# Fitting a nanobody to a mixed aromatic and polar site on a Moorella rhodanese domain

This site on a rhodanese domain-containing protein from Moorella mixes aromatic rings with amides, charged side chains and accessible backbone. A binder has to cover the greasy parts while giving partners to the polar groups it takes away from water. The structures and binding effects here are all computed rather than measured, so they may be mistaken.

Target sequence: MEPAKVMEILEQITSQRIYIEADELDELLQNGPCANMVILDIRNAEAFQAVRIRYSWNLPWDQIGVALKSIPQDKTLLLVCNTGQRASLIGSLLTLLGYRIAILHGGINEYIDLNGAFLERSPVRKLA

Starting nanobody: EVQLVESGGGLVQAGGSLRLSCVASGITLSDYQLAWYRQPPGNERDWVATIGFGITQYADSVKGRFTVSRDNAKNTLYLQMNSLEPEDTATYYCWDQYNLIWGQGTLVTVSS

Structure prediction before any mutation:
């Protein structure tokens, strides 16, 4: 791959990168799911089932290739992982494939630490 | 409005098989990720399986024995349960984790 092509790719990734803070996510969700955004949690299924953000879908990062045809391209994909680091890596790949990407800054760990309003833990609550 | 209705539960002997169905209305299943959960008597609901976006996921306790699938033309989710054990006795629920909608549940009883 030519060095000039590498620079072109890096400019595409960095110019399109959006980060969303925990309090901004709470504002986006306070009236229900955001119609033009899909929250994709790229952690493994066990981590997702233990604690997750409301309205999110679980697509483990190592299975995203299988799911590519099913991932909506007409919406912004908010990627969630533990810290945001893997979400940034996977987000860069998806940006090159034409997806609009946002990253939850600090991942779900920071969202938990800040007591995010839309945290859901295991749905095994006893029903009233 | 979104509704999920489970069926296919019943009494089965250990080692037997059952297929559960979950009929959806108000959503198109091919656009959603849906899950099966189960609630053993006197216990909390446990995740069983998830399907959507071309992937399937299974809890370790059912992997290799249970298969989740869907029929988009019938807007129906299935759970094929093979090699059933008494520990699989539970009420089984469909779960739409996006719209936060549970089905009413279908009881599966596995006898020794």
């Amino acid at each position: 791959m030519e060095p000039a092509k590498v620079m072109e790719i890096l400019e595409q990734i960095t110019s399109q990168r959006i980060y969303i803070e925990a309090d901004e996510l709470d504002e986006l969700l306070q009236n229900g799911p955001c119609a033009n955004m899909v929250i994709l949690d790229i952690r493994n299924a066990e981590a997702f089932q233990a604690v997750r953000i409301r309205y999110s879908w679980n697509l483990p990062w190592d299975q995203i290739g299988v799911a590519l045809k099913s991932i909506p391209q007409d919406k912004t994909l908010l990627l969630v992982c533990n810290t945001g680091q893997r979400a940034s890596l996977i987000g860069s790949l998806l940006t090159l494939l034409g997806y609009r990407i946002a990253i939850l800054h600090g991942g779900i760990n920071e969202y938990i630490d800040l007591n995010g309003a839309f945290l859901e833990r295991s749905p095994v609550r006893k029903l009233a | 409005e979104v509704q999920l209705v489970e069926s296919g539960g019943g009494l089965v002997q250990a080692g037997g098989s059952l297929r559960l169905s979950c009929v959806a209305s108000g959503i198109t299943l091919s656009d959603y990720q849906l899950a099966w959960y189960r609630q053993p008597p006197g216990n909390e609901r446990d995740w069983v399986a998830t399907i959507g976006f071309g992937i399937t996921q299974y809890a370790d306790s059912v992997k290799g024995r249970f298969t989740v699938s869907r029929d988009n033309a019938k807007n129906t989710l299935y759970l094929q349960m093979n090699s059933l054990e008494p520990e699989d006795t539970a009420t089984y629920y469909c779960w739409d984790q996006y719209n936060l909608i549970w089905g009413q549940g279908t009881l599966v009883t596995v006898s020794s």

Numbering runs sequentially along each chain, without an antibody scheme. Every mutation is in the binder, and each candidate is compared with the parent sequence, meaning the best design so far.

## CDR3 beside the charged patch

Following L100Y, the nanobody is predicted to bind more strongly, and this becomes the parent sequence. Leucine touches only target R54, whereas tyrosine also reaches target Y55 and E120, hydrogen bonding to the glutamate. Binder Q97 gains contact with target Y55 too. These changes arrive together, so the hydrogen bond cannot take the credit by itself.

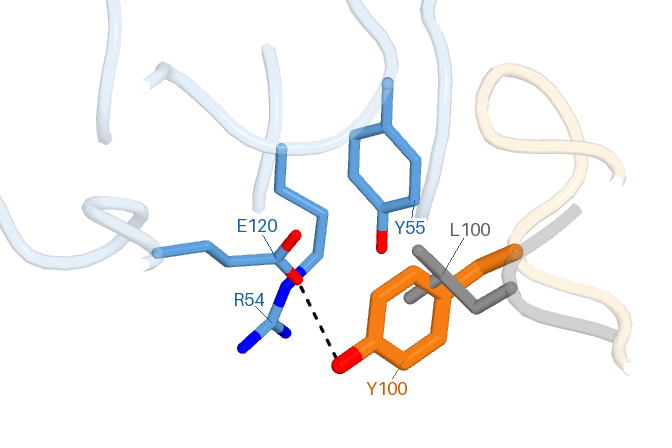
L100Y is shown with the old side chain in gray, the new one in orange, and target R54, Y55 and E120 in blue. Here and below, any dashes link polar atoms that lie close in one sampled model; the discussion ignores those that don't recur across predictions.

## CDR1 and CDR2 around target W57

The G52L candidate is expected to bind far less tightly than the parent sequence. This CDR2 glycine has no steady target contact, while leucine meets target W57 and binder Q57 picks up target P60. Added contacts do not explain the loss; the loop may need glycine's small size or backbone freedom.

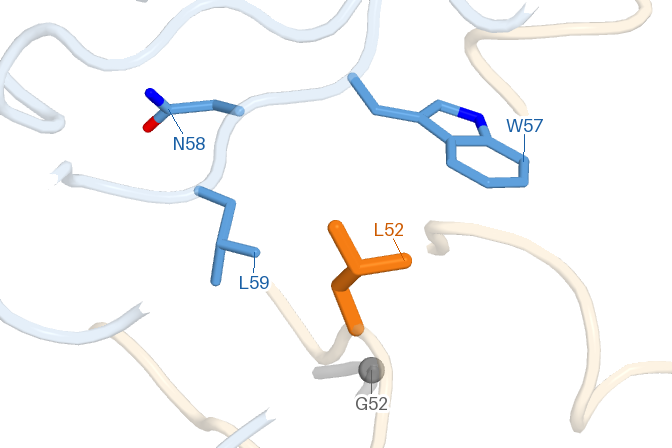
G52L is shown with target W57, N58 and L59.

For F53I, the modelled interface binds far worse. The CDR2 phenylalanine rests against target W57 and S70, but with isoleucine the complex cannot be placed reliably. Branching next to the backbone may suit this loop poorly, though there are no dependable new contacts to check.

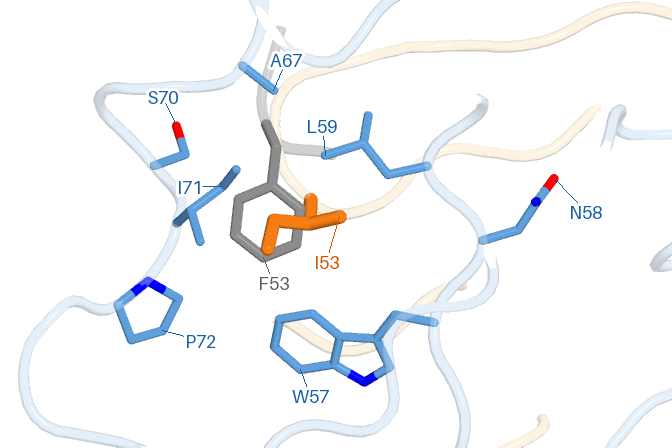
F53I is shown with target residues including W57, L59 and S70.

Q33L shows sharply reduced predicted binding. The CDR1 glutamine touches target W57 and N58 and hydrogen bonds to the N58 backbone; leucine keeps only the W57 contact. The nanobody shifts, bringing its I55 onto target W57 and away from target Q63. Binder Y37 also loses its hydrogen bond to target Q49, and binder F53 leaves target S70. The glutamine's bond plausibly holds the wider interface in register.

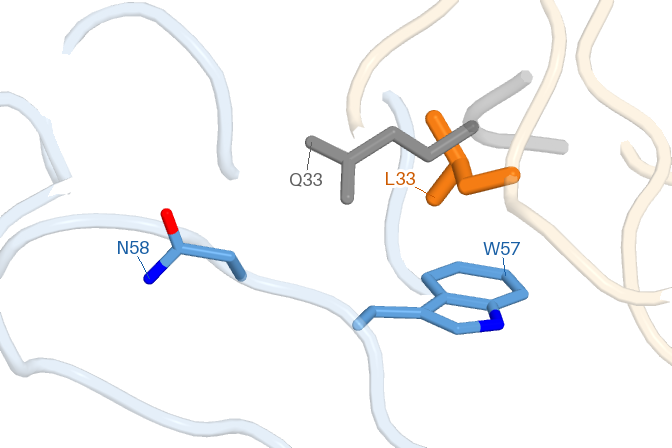
Q33L is shown with target W57 and N58.

The F53Y candidate is predicted to associate far less readily than the parent sequence. Phenylalanine's contacts with target W57 and S70 give way to an uncertain binding arrangement. Tyrosine adds only a hydroxyl, which perhaps finds neither room nor a partner here.

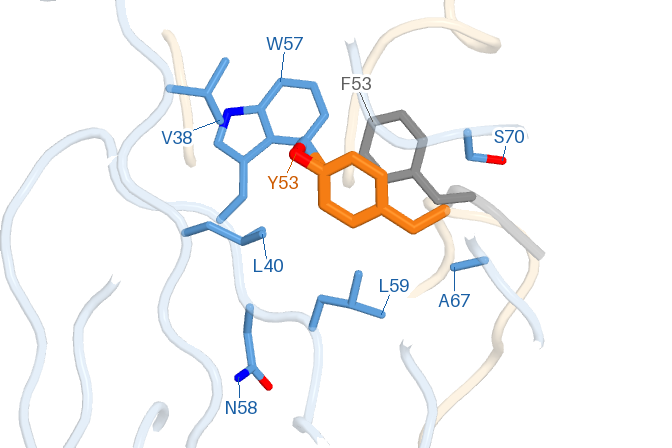
F53Y is shown with target residues including L40, W57 and S70.

Set against the parent sequence, Y32K underperforms in predicted binding. The CDR1 tyrosine lies against target W57, which lysine only grazes. A flexible, charged chain is probably a poor substitute for a ring beside the indole, and a new contact between binder F53 and target L40 does not compensate.

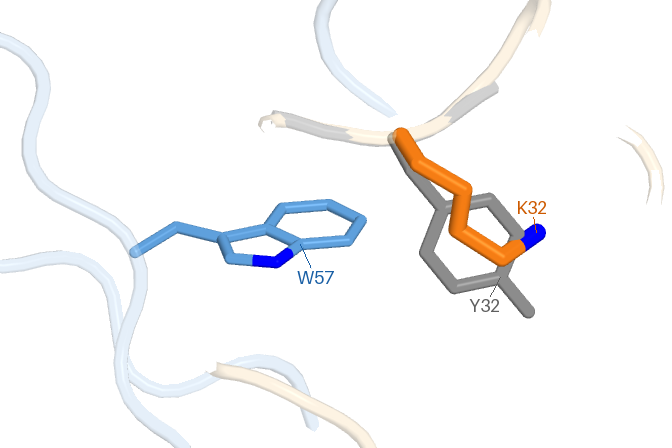
Y32K is shown with target W57.

Following F53L, computed binding is stronger, and the mutation joins L100Y in the parent sequence. Leucine keeps the contact with target W57 and gives up target S70, so the contacts alone do not explain the gain. Shape may matter: leucine is smaller than either aromatic residue and branches farther from the backbone than isoleucine.

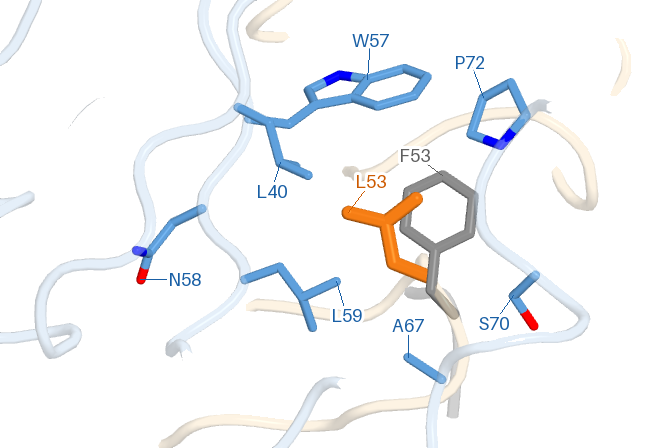
F53L is shown with target residues including W57, L59 and S70.

The D31N candidate is expected to bind about as tightly as the parent sequence and is not carried forward. Both aspartate and asparagine merely brush target W57, suggesting that the charge at this CDR1 position matters little.

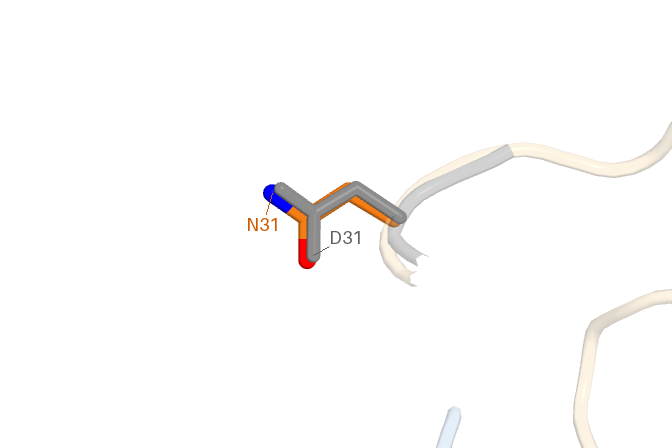
D31N is shown with no target residue close enough to be drawn.

## CDR3 and CDR2 on the flanks of the site

For Y98N, the modelled interface binds worse. The CDR3 tyrosine contacts target P33 and W57 and hydrogen bonds to the backbone of target C34. Asparagine keeps W57 and bonds to the target Y55 backbone instead, while binder Q97 adds a backbone-to-backbone bond with that same residue. The new bonds apparently cannot replace the ring's reach and surface.

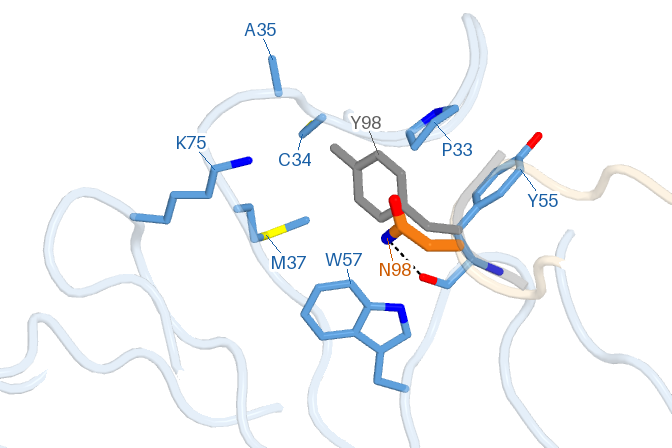
Y98N is shown with target residues including P33, C34, Y55 and W57.

I55V shows reduced predicted binding. The CDR2 isoleucine touches target L59 and Q63, but valine, one carbon smaller, reaches only Q63. The lost hydrophobic contact with the leucine is the likely cost.

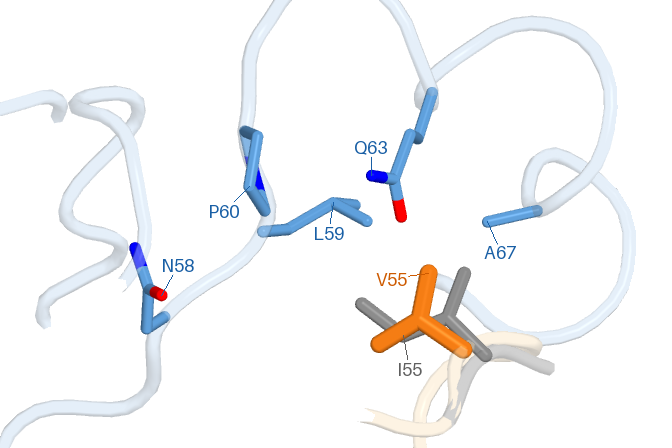
I55V is shown with target residues including L59, P60 and Q63.

The G54T candidate is predicted to associate far less readily than the parent sequence. Glycine only skims target V66 and S70, and threonine leaves no trustworthy model of the complex. As at binder position 52, CDR2 may need a turn or a close approach that a larger residue hinders.

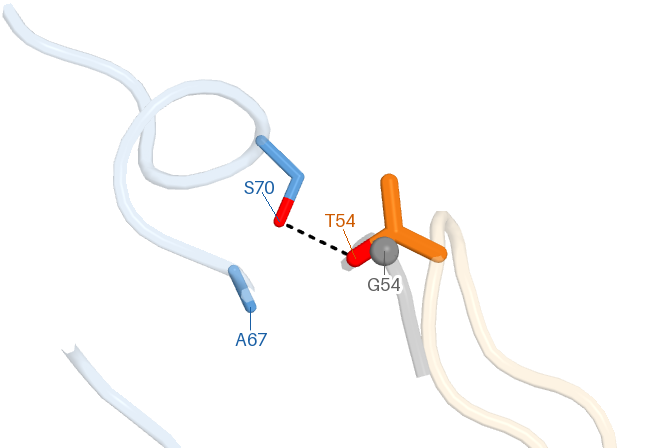
G54T is shown with target A67 and S70.

Against the parent sequence, Y100R falls far behind in computed binding. Arginine still contacts target R54 and Y55, and replaces tyrosine's hydrogen bond to target E120 with a salt bridge. However, it brings positive charge close to target R54, and binder Y98 loses its hold on target P33 and C34. Repulsion and the disturbed neighbor probably outweigh the salt bridge.

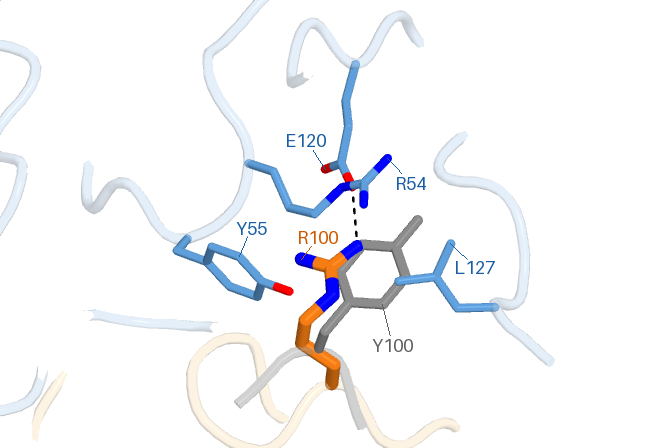
Y100R is shown with target R54, Y55, E120 and L127.

Following T50I, the nanobody is predicted to bind much more weakly. This CDR2 threonine makes only glancing contact with target Q49, yet the isoleucine version has no reliable placement. The contacts offer no explanation, although extra bulk or the missing hydroxyl could disturb the nanobody's own structure.

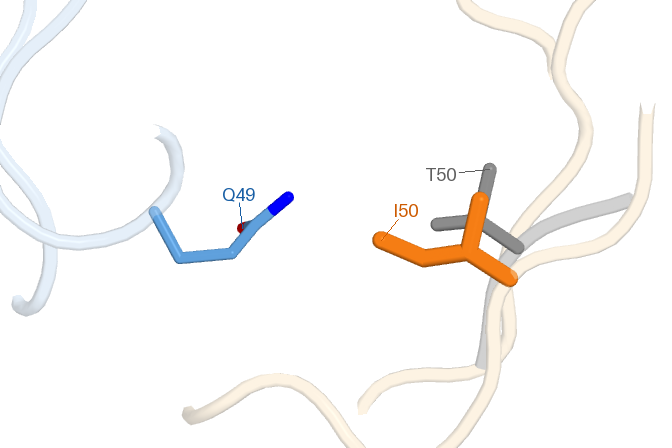
T50I is shown with target Q49.

The I55H candidate is expected to bind far less tightly than the parent sequence. Isoleucine sits against target L59 and Q63, whereas histidine leaves the binding geometry unresolved. Together with the valine result, this suggests that the position needs both aliphatic character and sufficient reach.

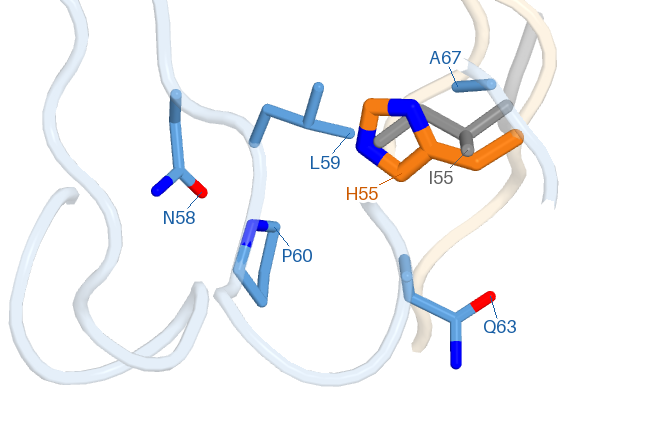
I55H is shown with target residues including L59, Q63 and A67.

## Around the target's A45 to Q49 helix and the charged patch

For Q97N, the modelled interface binds about the same, so the parent sequence stays. Asparagine preserves this CDR3 position's hydrogen bond to the target S56 backbone and trades contact with target F48 for target Y55. Binder D60 also ceases to sit near the like-charged target E46, with no clear net benefit.

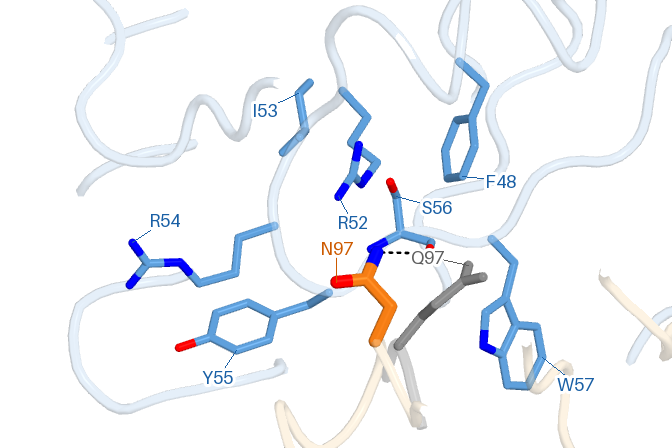
Q97N is shown with target residues including F48, Y55 and S56.

Q97Y shows improved predicted binding and enters the parent sequence. Tyrosine gives up the bond to target S56 but keeps target F48, adds contact with target R52 and hydrogen bonds to target Q49. A broad ring with a polar tip seems well matched to these neighbors. The close approach of binder D60 to target E46 disappears again, but since Q97N shares that change, it is unlikely to explain the gain alone.

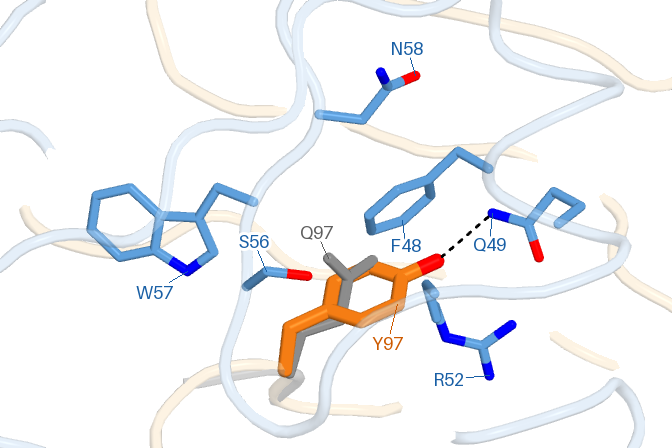
Q97Y is shown with target residues including F48, Q49, R52 and S56.

The Q57T candidate is predicted to associate less readily than the parent sequence. The CDR2 glutamine hydrogen bonds to target N58, while threonine touches target A45 instead, probably being too short to keep the bond. A new hydrogen bond from binder Y100 to target R54 does not make up the difference.

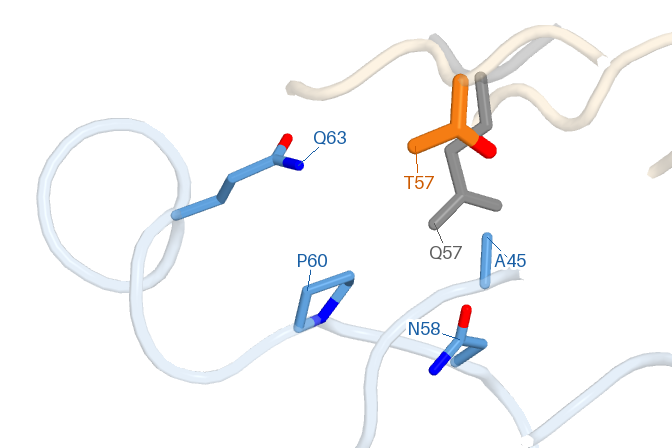
Q57T is shown with target A45, N58, P60 and Q63.

In computed binding, Y100A roughly matches the parent sequence, which keeps its tyrosine. Alanine retains target R54 and Y55 but loses all contact with target E120. Meanwhile, binder Y37 gains a hydrogen bond to target R52, and binder Y97 meets target W57. Either these additions compensate, or the E120 bond contributes little in this background.

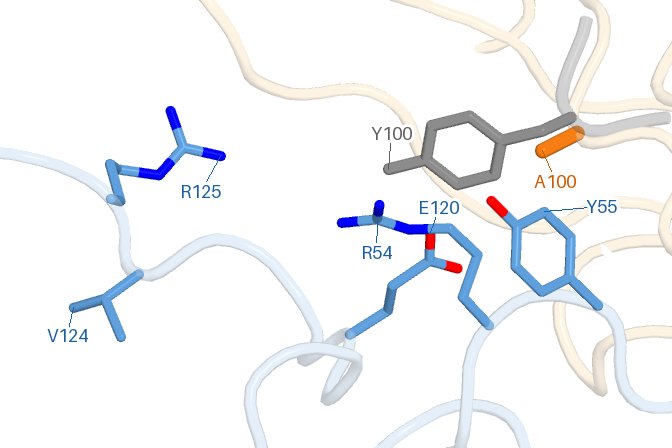
Y100A is shown with target residues including R54, Y55 and E120.

## The interface as a whole

The best design is F53L/Q97Y/L100Y. It is predicted to bind far better than the starting nanobody, and its interface is modelled with confidence.

Final sequence: EVQLVESGGGLVQAGGSLRLSCVASGITLSDYQLAWYRQPPGNERDWVATIGLGITQYADSVKGRFTVSRDNAKNTLYLQMNSLEPEDTATYYCWDYYNYIWGQGTLVTVSS

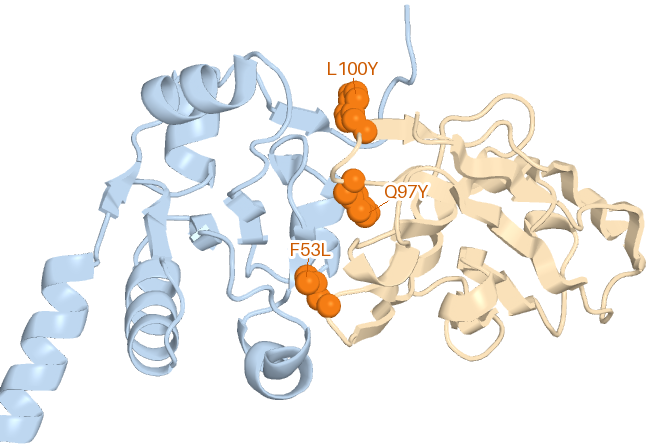
The final complex has the target in pale blue and the binder in pale orange, with the F53L/Q97Y/L100Y side chains as orange spheres.

The predictions favor surrounding target W57 with binder Y32, Q33, L53 and Y98: rings at 32 and 98, leucine at 53, and an amide at 33 that reaches the target N58 backbone. Alongside these, they prefer isoleucine at 55 against target L59, glutamine at 57 bonding to target N58, and tyrosine at 97 against target F48, Q49 and R52. Binder Y37, E44, W47, W95 and W102 add contacts whose importance is untested.

Binder position 100 accepts tyrosine or alanine, and 31 accepts aspartate or asparagine. The predictions argue against positive charge at 32 or 100, isoleucine or tyrosine at 53, histidine at 55, and shorter side chains at 55, 57 or 98. They also favor keeping binder T50, G52 and G54 small, even though these residues hardly meet the target.